# Mutating a minibinder against V-type proton ATPase subunit E

The target is V-type proton ATPase subunit E from Candidatus Gallimonas.

Target sequence: MGKQDIIGRILSDAEAEASAMLEEAASRAESIRKDAEDAAAREREKAQKECEKKRLALLEGRRAAARLDAQKIALFGKRRVIDVVYGRAEDRLSKLEEGASLALVSSLLERYAEKGDEVVLAEDYPFLAGVKKLPVVREKALTVSDEGAKISGGVILRNSACDRDLSLSSLLAADKEAHQAELAGMLFPGKK

Starting binder: SALEAFEELAEELFDDIEEVLEEFEEEDDDDDDDDDDEEFVESVAALASFLIIRIYSLFNPDGEGEDEVRELARRLRRALLRRRRRR

A model of the two together, with the target as the first chain:
């Protein structure tokens, strides 16, 4: 047995140990790399979920603001419509033909006139003679004034205690005020 | 008759309301969703119909002809909505 046979065996054993150490080191390196990759994937997934949450929250905030702006525009439009309807109603009720105009006046006197009241009509009221012939005027002993008031239509009732304003504008304004809750409900559909 | 005079009033009121709707369409030149615009027009038409019935009831306390006025308001509301959809 030569000196070189012993040296060859020593070198072979050393190479085997070195190879085993390198394999173990490679296996540990691969495990560390895989753990780092898994941790990075989890962090990426977490960040993506957080970003998506923030994106959805921002979009919802923008949509809520847009809905409020749309509601403001709709409210102004509905208020405009209310004003137009009441204004046009006053104008057209002041221009009723004789039969309808006298029926309107008769209805107001029947509801609101007290015995002995003075009835004042619009300055240019065209059917004053018809008003004087209304049955309610005799039944309540009313006095129909020949002097008019600066109103578009309806009547003003006077007695010694007070004046009561039953002009078209006052009646329509009182009706609008009395129904504010219903009007508000229609201004905000689906709500009470 | 009082009902005939009120029918003419109601028709004129709905024409005025359509003019108001045109004003708001011209001011709001947004190319927004048609569903929102249709809902607004329907809301305005319903409001106009309600107000017409209120005004009739205010000046006709015995309630004679109220069913006819409600039917008239429905017809005028439907006609307005049909004209608006053609645009």
């Amino acid at each position: 047995m030569g000196k070189q046979d012993i040296i060859g065996r020593i070198l072979s054993d050393a190479e085997a140990e070195a190879s085993a150490m390198l394999e173990e080191a490679a296996s540990r390196a691969e495990s560390i790399r895989k753990d780092a990759e898994d941790a990075a994937a989890r962090e990426r997934e977490k960040a993506q979920k957080e970003c998506e949450k923030k994106r959805l929250a921002l979009l919802e905030g923008r949509r809520a603001a847009a809905r409020l702006d749309a509601q403001k525009i709709a409210l102004f439009g509905k208020r405009r419509v209310i004003d137009v309807v009441y204004g046009r109603a006053e104008d057209r009720l002041s221009k009723l033909e004789e039969g309808a105009s006298l029926a309107l006046v008769s209805s107001l006197l029947e509801r609101y006139a007290e015995k002995g009241d003075e009835v004042v009509l619009a300055e240019d009221y065209p059917f004053l003679a018809g008003v004087k012939k209304l049955p309610v005027v005799r039944e309540k002993a009313l006095t129909v004034s020949d002097e008019g008031a600066k109103i578009s239509g309806g009547v003003i009732l006077r007695n010694s205690a007070c004046d009561r304003d039953l002009s078209l504008s006052s009646l329509l304004a009182a009706d609008k005020e009395a129904h504010q809750a219903e009007l508000a409900g229609m201004l905000f559909p689906g709500k009470k | 008759s009082a009902l005939e005079a009120f029918e003419e009033l109601a028709e004129e009121l709905f024409d005025d309301i359509e003019e108001v709707l045109e004003e708001f369409e011209e001011e709001d030149d947004d190319d927004d969703d048609d569903d929102d615009d249709e809902e607004f027009v329907e809301s305005v038409a319903a409001l106009a119909s309600f107000l017409i019935i209120r005004i009739y009831s205010l000046f006709n306390p015995d309630g004679e002809g109220e069913d006819e006025v409600r039917e008239l308001a429905r017809r005028l509301r439907r006609a307005l909505l049909r004209r608006r959809r053609r645009r």

All structures and effects here are computer predictions, assessed at the binding interface rather than measured.

## P61→E

The binder's P61, in a loop, rests against the target's R111. What does glutamate do there?

Predicted affinity is essentially unchanged, so the starting design remains the parent, the best design so far. E61 lies near the like-charged target E110, while binder L58 and F59 gain contacts, which may offset the repulsion.

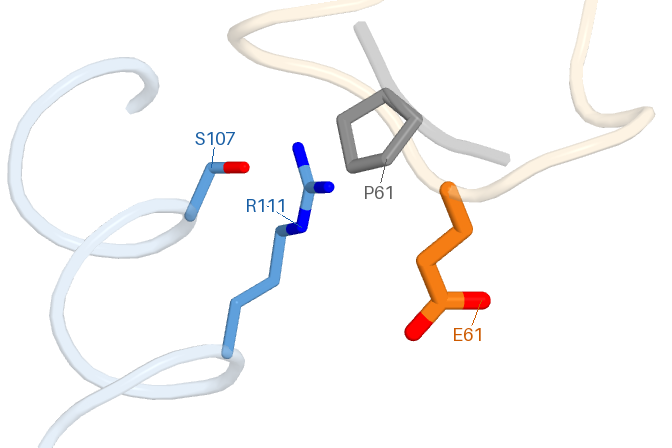
P61→E near target S107 and R111, with the old side chain in gray, the new one in orange and target residues in blue. These views use one predicted model apiece and draw its polar contacts as dashes; the text counts only contacts that most of the models share.

## E12→Y

On the binder's first helix, E12 lies against target R92 and forms a salt bridge with it. Can tyrosine stand in?

The mutant comes out level in the prediction and is not kept. Y12 loses the salt bridge but still touches R92, so the ring may compensate here.

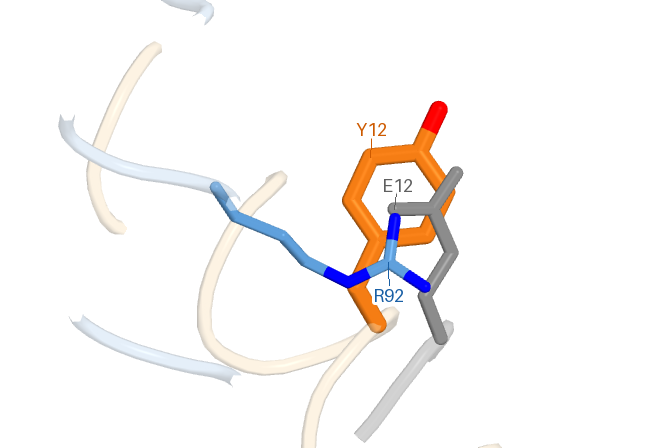
E12→Y beside target R92.

## E12→M + L47→Q + R54→I + F59→L

Binder E12 pairs with target R92. On the second helix, L47 touches target K78, V81, I82 and M186, R54 bonds to D175 and H179, and F59 sits among leucines including L93 and L104. What if all four change?

The modelled interface deteriorates sharply, and no reliable binding arrangement emerges. Removing salt bridges while weakening nonpolar packing is a plausible cause, though no single mutation can be blamed.

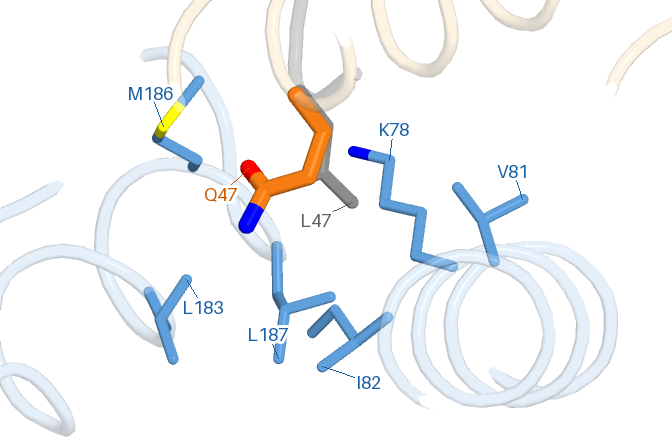
L47→Q, with the mutant overlaid on the parent's pose, near target I82, L183 and M186.

## I17→V + F24→Y + I55→D + P61→R

Binder I17, F24, I55 and P61 touch target V85, G77, A89 and R111, respectively. How does this combination fare?

Predicted affinity is lower, and the binder shifts. V17 keeps V85, Y24 adds V81, and R61 forms a salt bridge with target E110. D55 only grazes A89, L93 and L172, and a charge in these nonpolar surroundings may outweigh the gains.

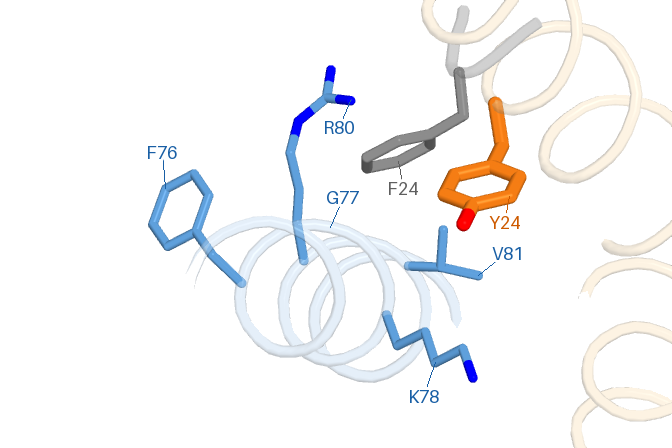
F24→Y near target G77 and V81.

## L9→F + E12→D + L13→N + L58→V

Binder L9 and E12 meet target R92, L13 covers V85 and R88, and L58 touches D175 and makes a backbone hydrogen bond to R111. What follows from replacing them?

This mutant comes out behind in the prediction. F9 spreads across R88, A89 and R92, D12 keeps the salt bridge, and N13 keeps its neighbours, but V58 hardly reaches the target and loses the hydrogen bond. That loss or the polarity of N13 could be responsible.

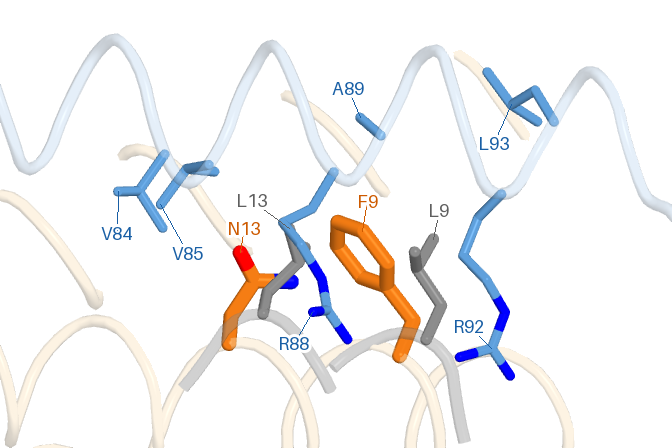
L9→F + L13→N near target V85, R88, A89 and R92.

## L13→R

Binder L13 lies against target V85 and R88. How does arginine do in its place?

Predicted affinity decreases steeply, and the binder cannot be placed with confidence. A positive charge beside R88, in place of a nonpolar contact, probably explains this.

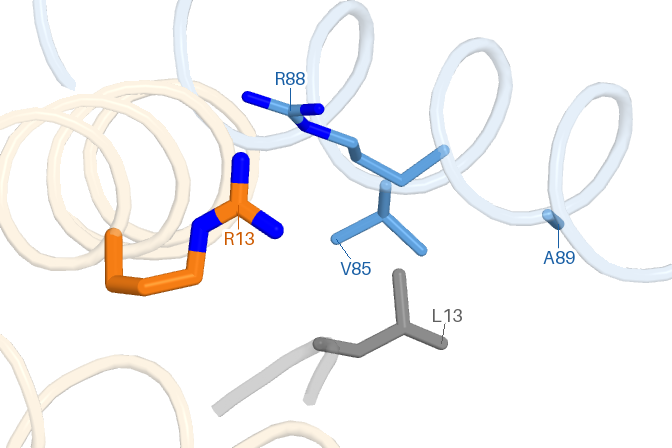
L13→R, with the mutant overlaid on the parent's pose, near target V85, R88 and A89.

## E23→D

Binder E23 forms a salt bridge with target R80. What happens when the side chain is shortened?

Predicted affinity is higher, and this mutant becomes the parent. D23 has no lasting target contact, but binder V20 and F40 gain target V81, and L47 gains L183, while some other contacts lapse. The helices may settle more favorably, though the contacts give no clear explanation.

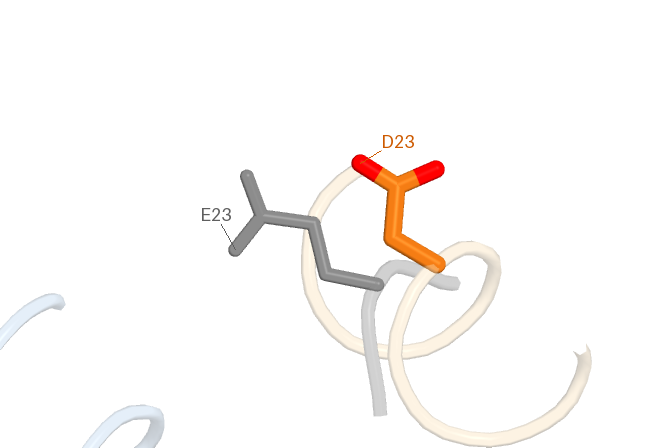
E23→D, with the earlier binder overlaid on the mutant's pose and no target residue near enough to draw.

## V44→Y

Binder V44 nestles against target V81 and M186. What does a large aromatic residue do here?

The modelled interface deteriorates. Y44 hydrogen-bonds to the backbone of target G77 and K78 but leaves M186, and binder F40 and L47 lose contacts. The ring probably disturbs packing that the compact valine allows.

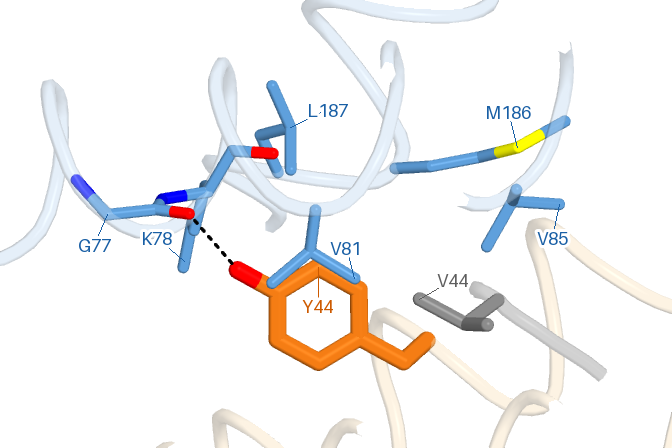
V44→Y near target G77, K78, V81 and M186.

## E12→F

In the current parent, binder E12 still pairs with target R92. How does phenylalanine compare?

Predicted affinity decreases. F12 touches R92, but the binder moves, and its D16 also loses a salt bridge to R92. Tyrosine was tolerated, so losing the charge is probably not the whole story; the missing hydroxyl or the different parent may matter.

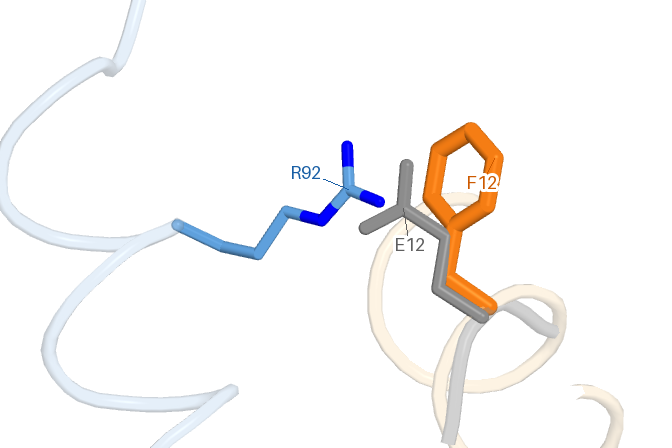
E12→F beside target R92, with the earlier binder overlaid on the mutant's pose.

## L47→R

Binder L47 now lies among target V85, Y86, L183 and M186. What does arginine make of this site?

The mutant falls behind in the prediction. R47 touches I82, H179 and L183 and forms no salt bridge. An unpaired charge likely suits this nonpolar patch poorly.

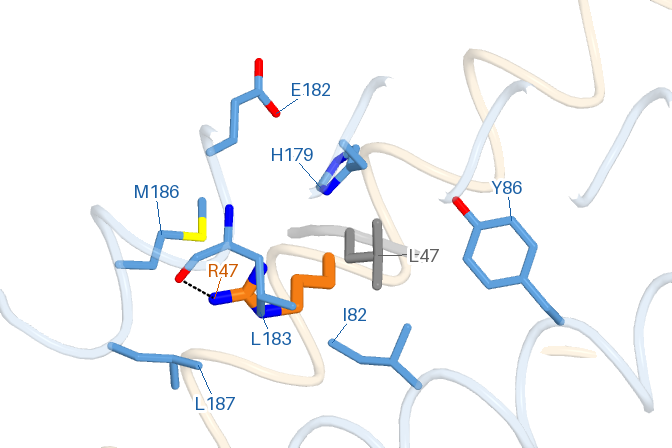
L47→R near target I82, Y86, H179, L183 and M186.

## F40→S + S43→E + F50→M + F59→M

Binder F40 covers target K78, V81 and M186, S43 touches M186, F50 skims E182, and F59 contacts L93, L96, A103 and L104. What is their combined replacement worth?

Predicted affinity is much lower. E43 gains a salt bridge with K78 and M50 still skims E182, but S40 only brushes K78 and M59 retains just L104. Losing the ring at position 40 is a plausible cause, though it is not tested alone.

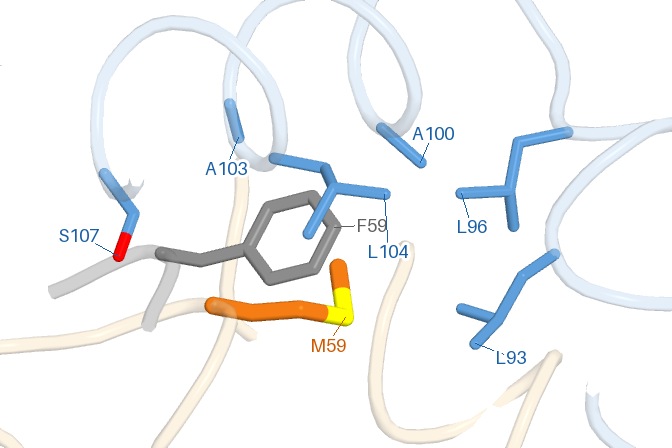
F59→M near target L93, L96, A103 and L104.

## R54→L

Binder R54 touches target H179 and forms a salt bridge with D175. Can leucine do the job?

Predicted affinity is lower. L54 still touches D175, but the salt bridge and the H179 contact are gone. This polar spot appears to favor a long, positively charged partner.

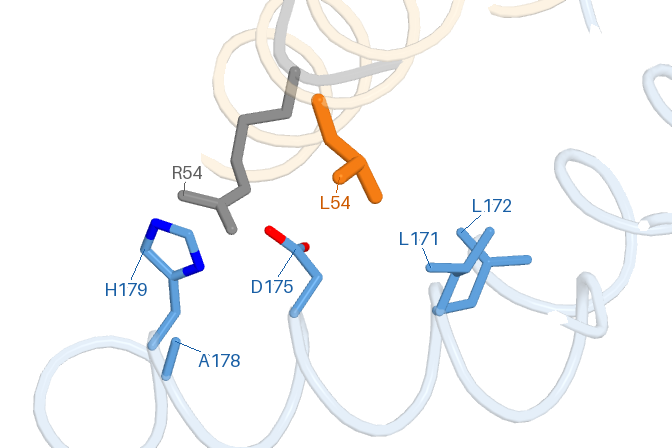
R54→L near target D175 and H179.

## I55→L

Binder I55 sits against target L93 and L172. What changes with its isomer?

The modelled interface improves greatly, making this mutant the parent. L55 touches the same leucines, so the contacts alone do not explain the gain. Leucine branches farther from the backbone and favors helices more than isoleucine does, which may allow a better fit.

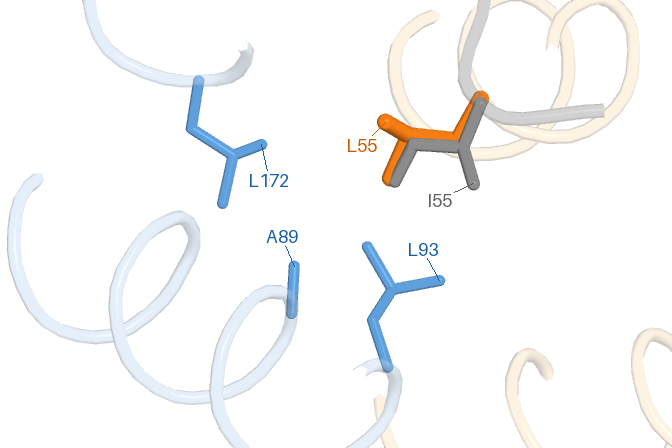
I55→L near target A89, L93 and L172.

## S43→G + A45→L + L47→I + F59→M

Binder S43 touches target M186, A45 has no stable contact, L47 meets V85, Y86, L183 and M186, and F59 meets L93, L96, A100 and L104. Where do these mutations lead?

Predicted affinity holds about steady, and the parent stays. G43 grazes the target, L45 stays clear, I47 trades V85 and Y86 for L187, and M59 keeps A100 and L104. New contacts elsewhere, including a salt bridge from binder E19 to target R88, may balance the losses.

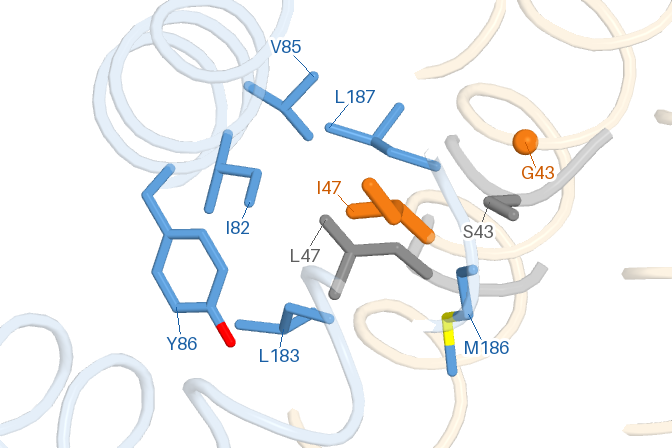
L47→I + S43→G near target Y86, L183, M186 and L187.

## L51→F + R54→K + S57→Q + F59→N

Binder L51 touches target Y86, R54 bonds to D175 and H179, S57 makes a backbone hydrogen bond to R111, and F59 fills the patch around L93 and L104. How does the helix respond?

The mutant comes out far behind in the prediction, with no dependable placement on the target. Crowding at 51, shorter reach at 54 or polarity at 59 could each contribute.

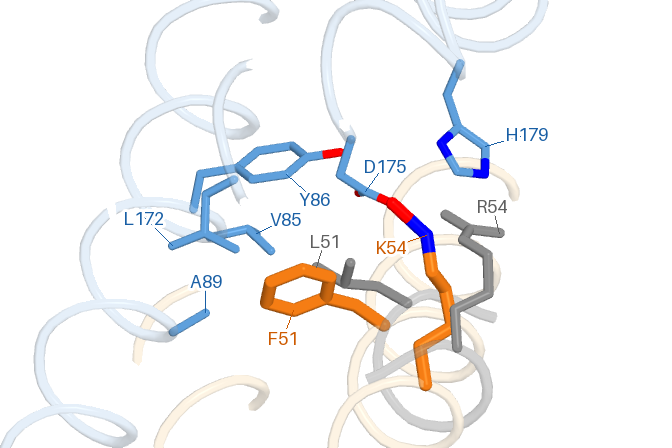
L51→F + R54→K, near target Y86, D175 and H179.

## A5→E + L13→F + F50→Q + F59→M

Binder A5 touches target E97, L13 lies against R88 and A89, F50 has no persistent contact, and F59 meets L93, L96, A100 and L104. What does this set bring?

Predicted affinity increases, and all four mutations pass into the new parent. E5 hydrogen-bonds to the backbone of target G99 and A100, despite lying near the like-charged E97. F13 keeps R88 and A89, Q50 stays clear, and M59 holds A100 and L104. The new hydrogen bonds may help, but no mutation can be credited separately.

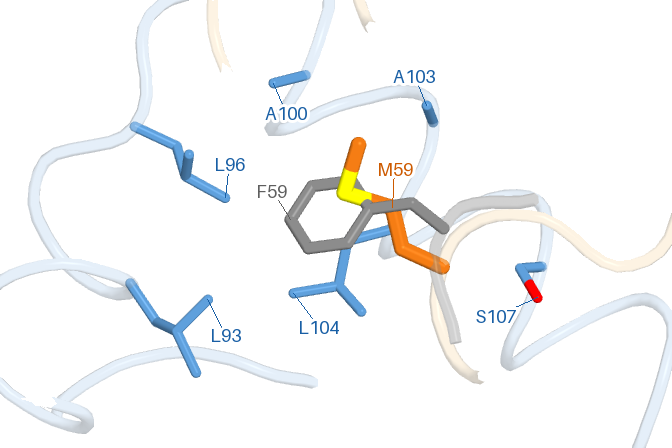
F59→M near target L93, L96, A100 and L104.

## A46→S

Binder A46 makes no consistent contact with the target. Does a hydroxyl matter here?

The modelled interface is about the same, and the mutation is not carried forward. S46 also stays out of contact, which probably explains the indifference.

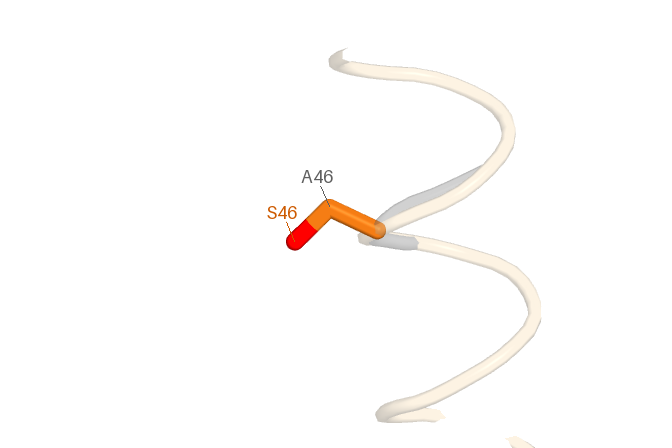
A46→S, with no target residue near enough to draw.

## L47→I

Binder L47 touches target Y86, L183 and M186. What does isoleucine do on its own?

Predicted affinity decreases. I47 loses Y86, and the distant binder E5 loses its hydrogen bond to target G99. Leucine's shape seems to fit better; when this swap appeared in a neutral combination, the other mutations may have masked its cost.

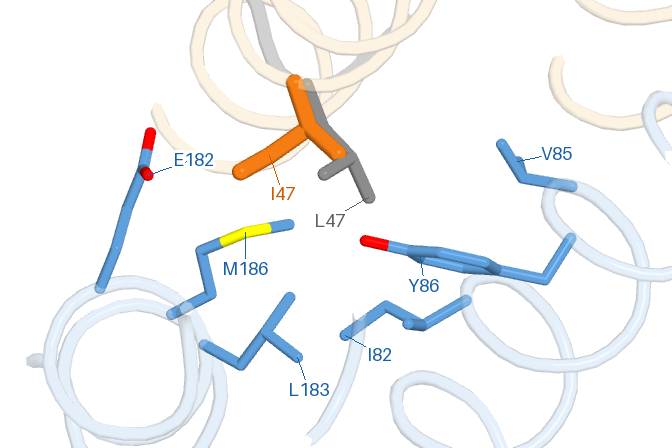
L47→I near target Y86, L183 and M186.

## The resulting design

The best design carries A5→E + L13→F + E23→D + F50→Q + I55→L + F59→M. Its predicted affinity is far higher than the starting binder's, and its interface is modelled with confidence.

Final binder: SALEEFEELAEEFFDDIEEVLEDFEEEDDDDDDDDDDEEFVESVAALASQLIIRLYSLMNPDGEGEDEVRELARRLRRALLRRRRRR

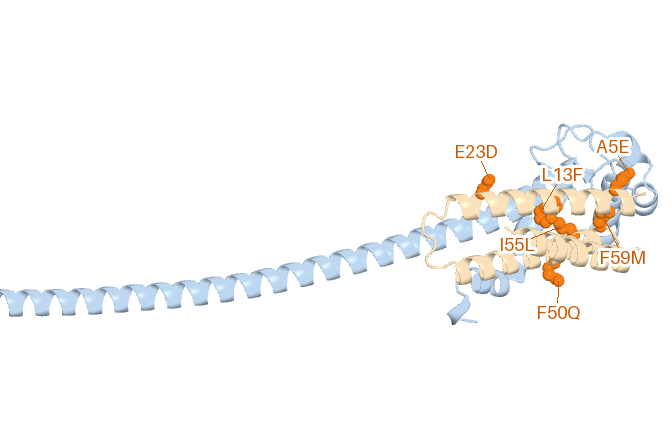
The final complex, with the target in pale blue, the binder in pale orange and the mutated side chains as orange spheres.

## What this target wants from a binder

The predictions favor a nonpolar core along the binder's second helix: leucine at 55 against target L93 and L172, leucine at 47 against Y86, L183 and M186, and compact valine at 44 against V81. Binder F40, L51, L58 and M59 extend this surface, though their individual worth is less certain. On the first helix, leucine or phenylalanine at 13 suits target R88 and A89.

Around that core, the models favor complementary charges: binder R54 for target D175, and acidic residues at 12, 16 and 19 for R88 and R92. Not every salt bridge helps, since the design improves in the prediction when position 23 gives one up. Positions 46 and 61 tolerate the single changes tried.

The predictions argue against arginine at 13 or 47, isoleucine at 47, tyrosine at 44, phenylalanine at 12 and leucine at 54. Combined mutants also suggest avoiding polar residues at 40, 55 and 59.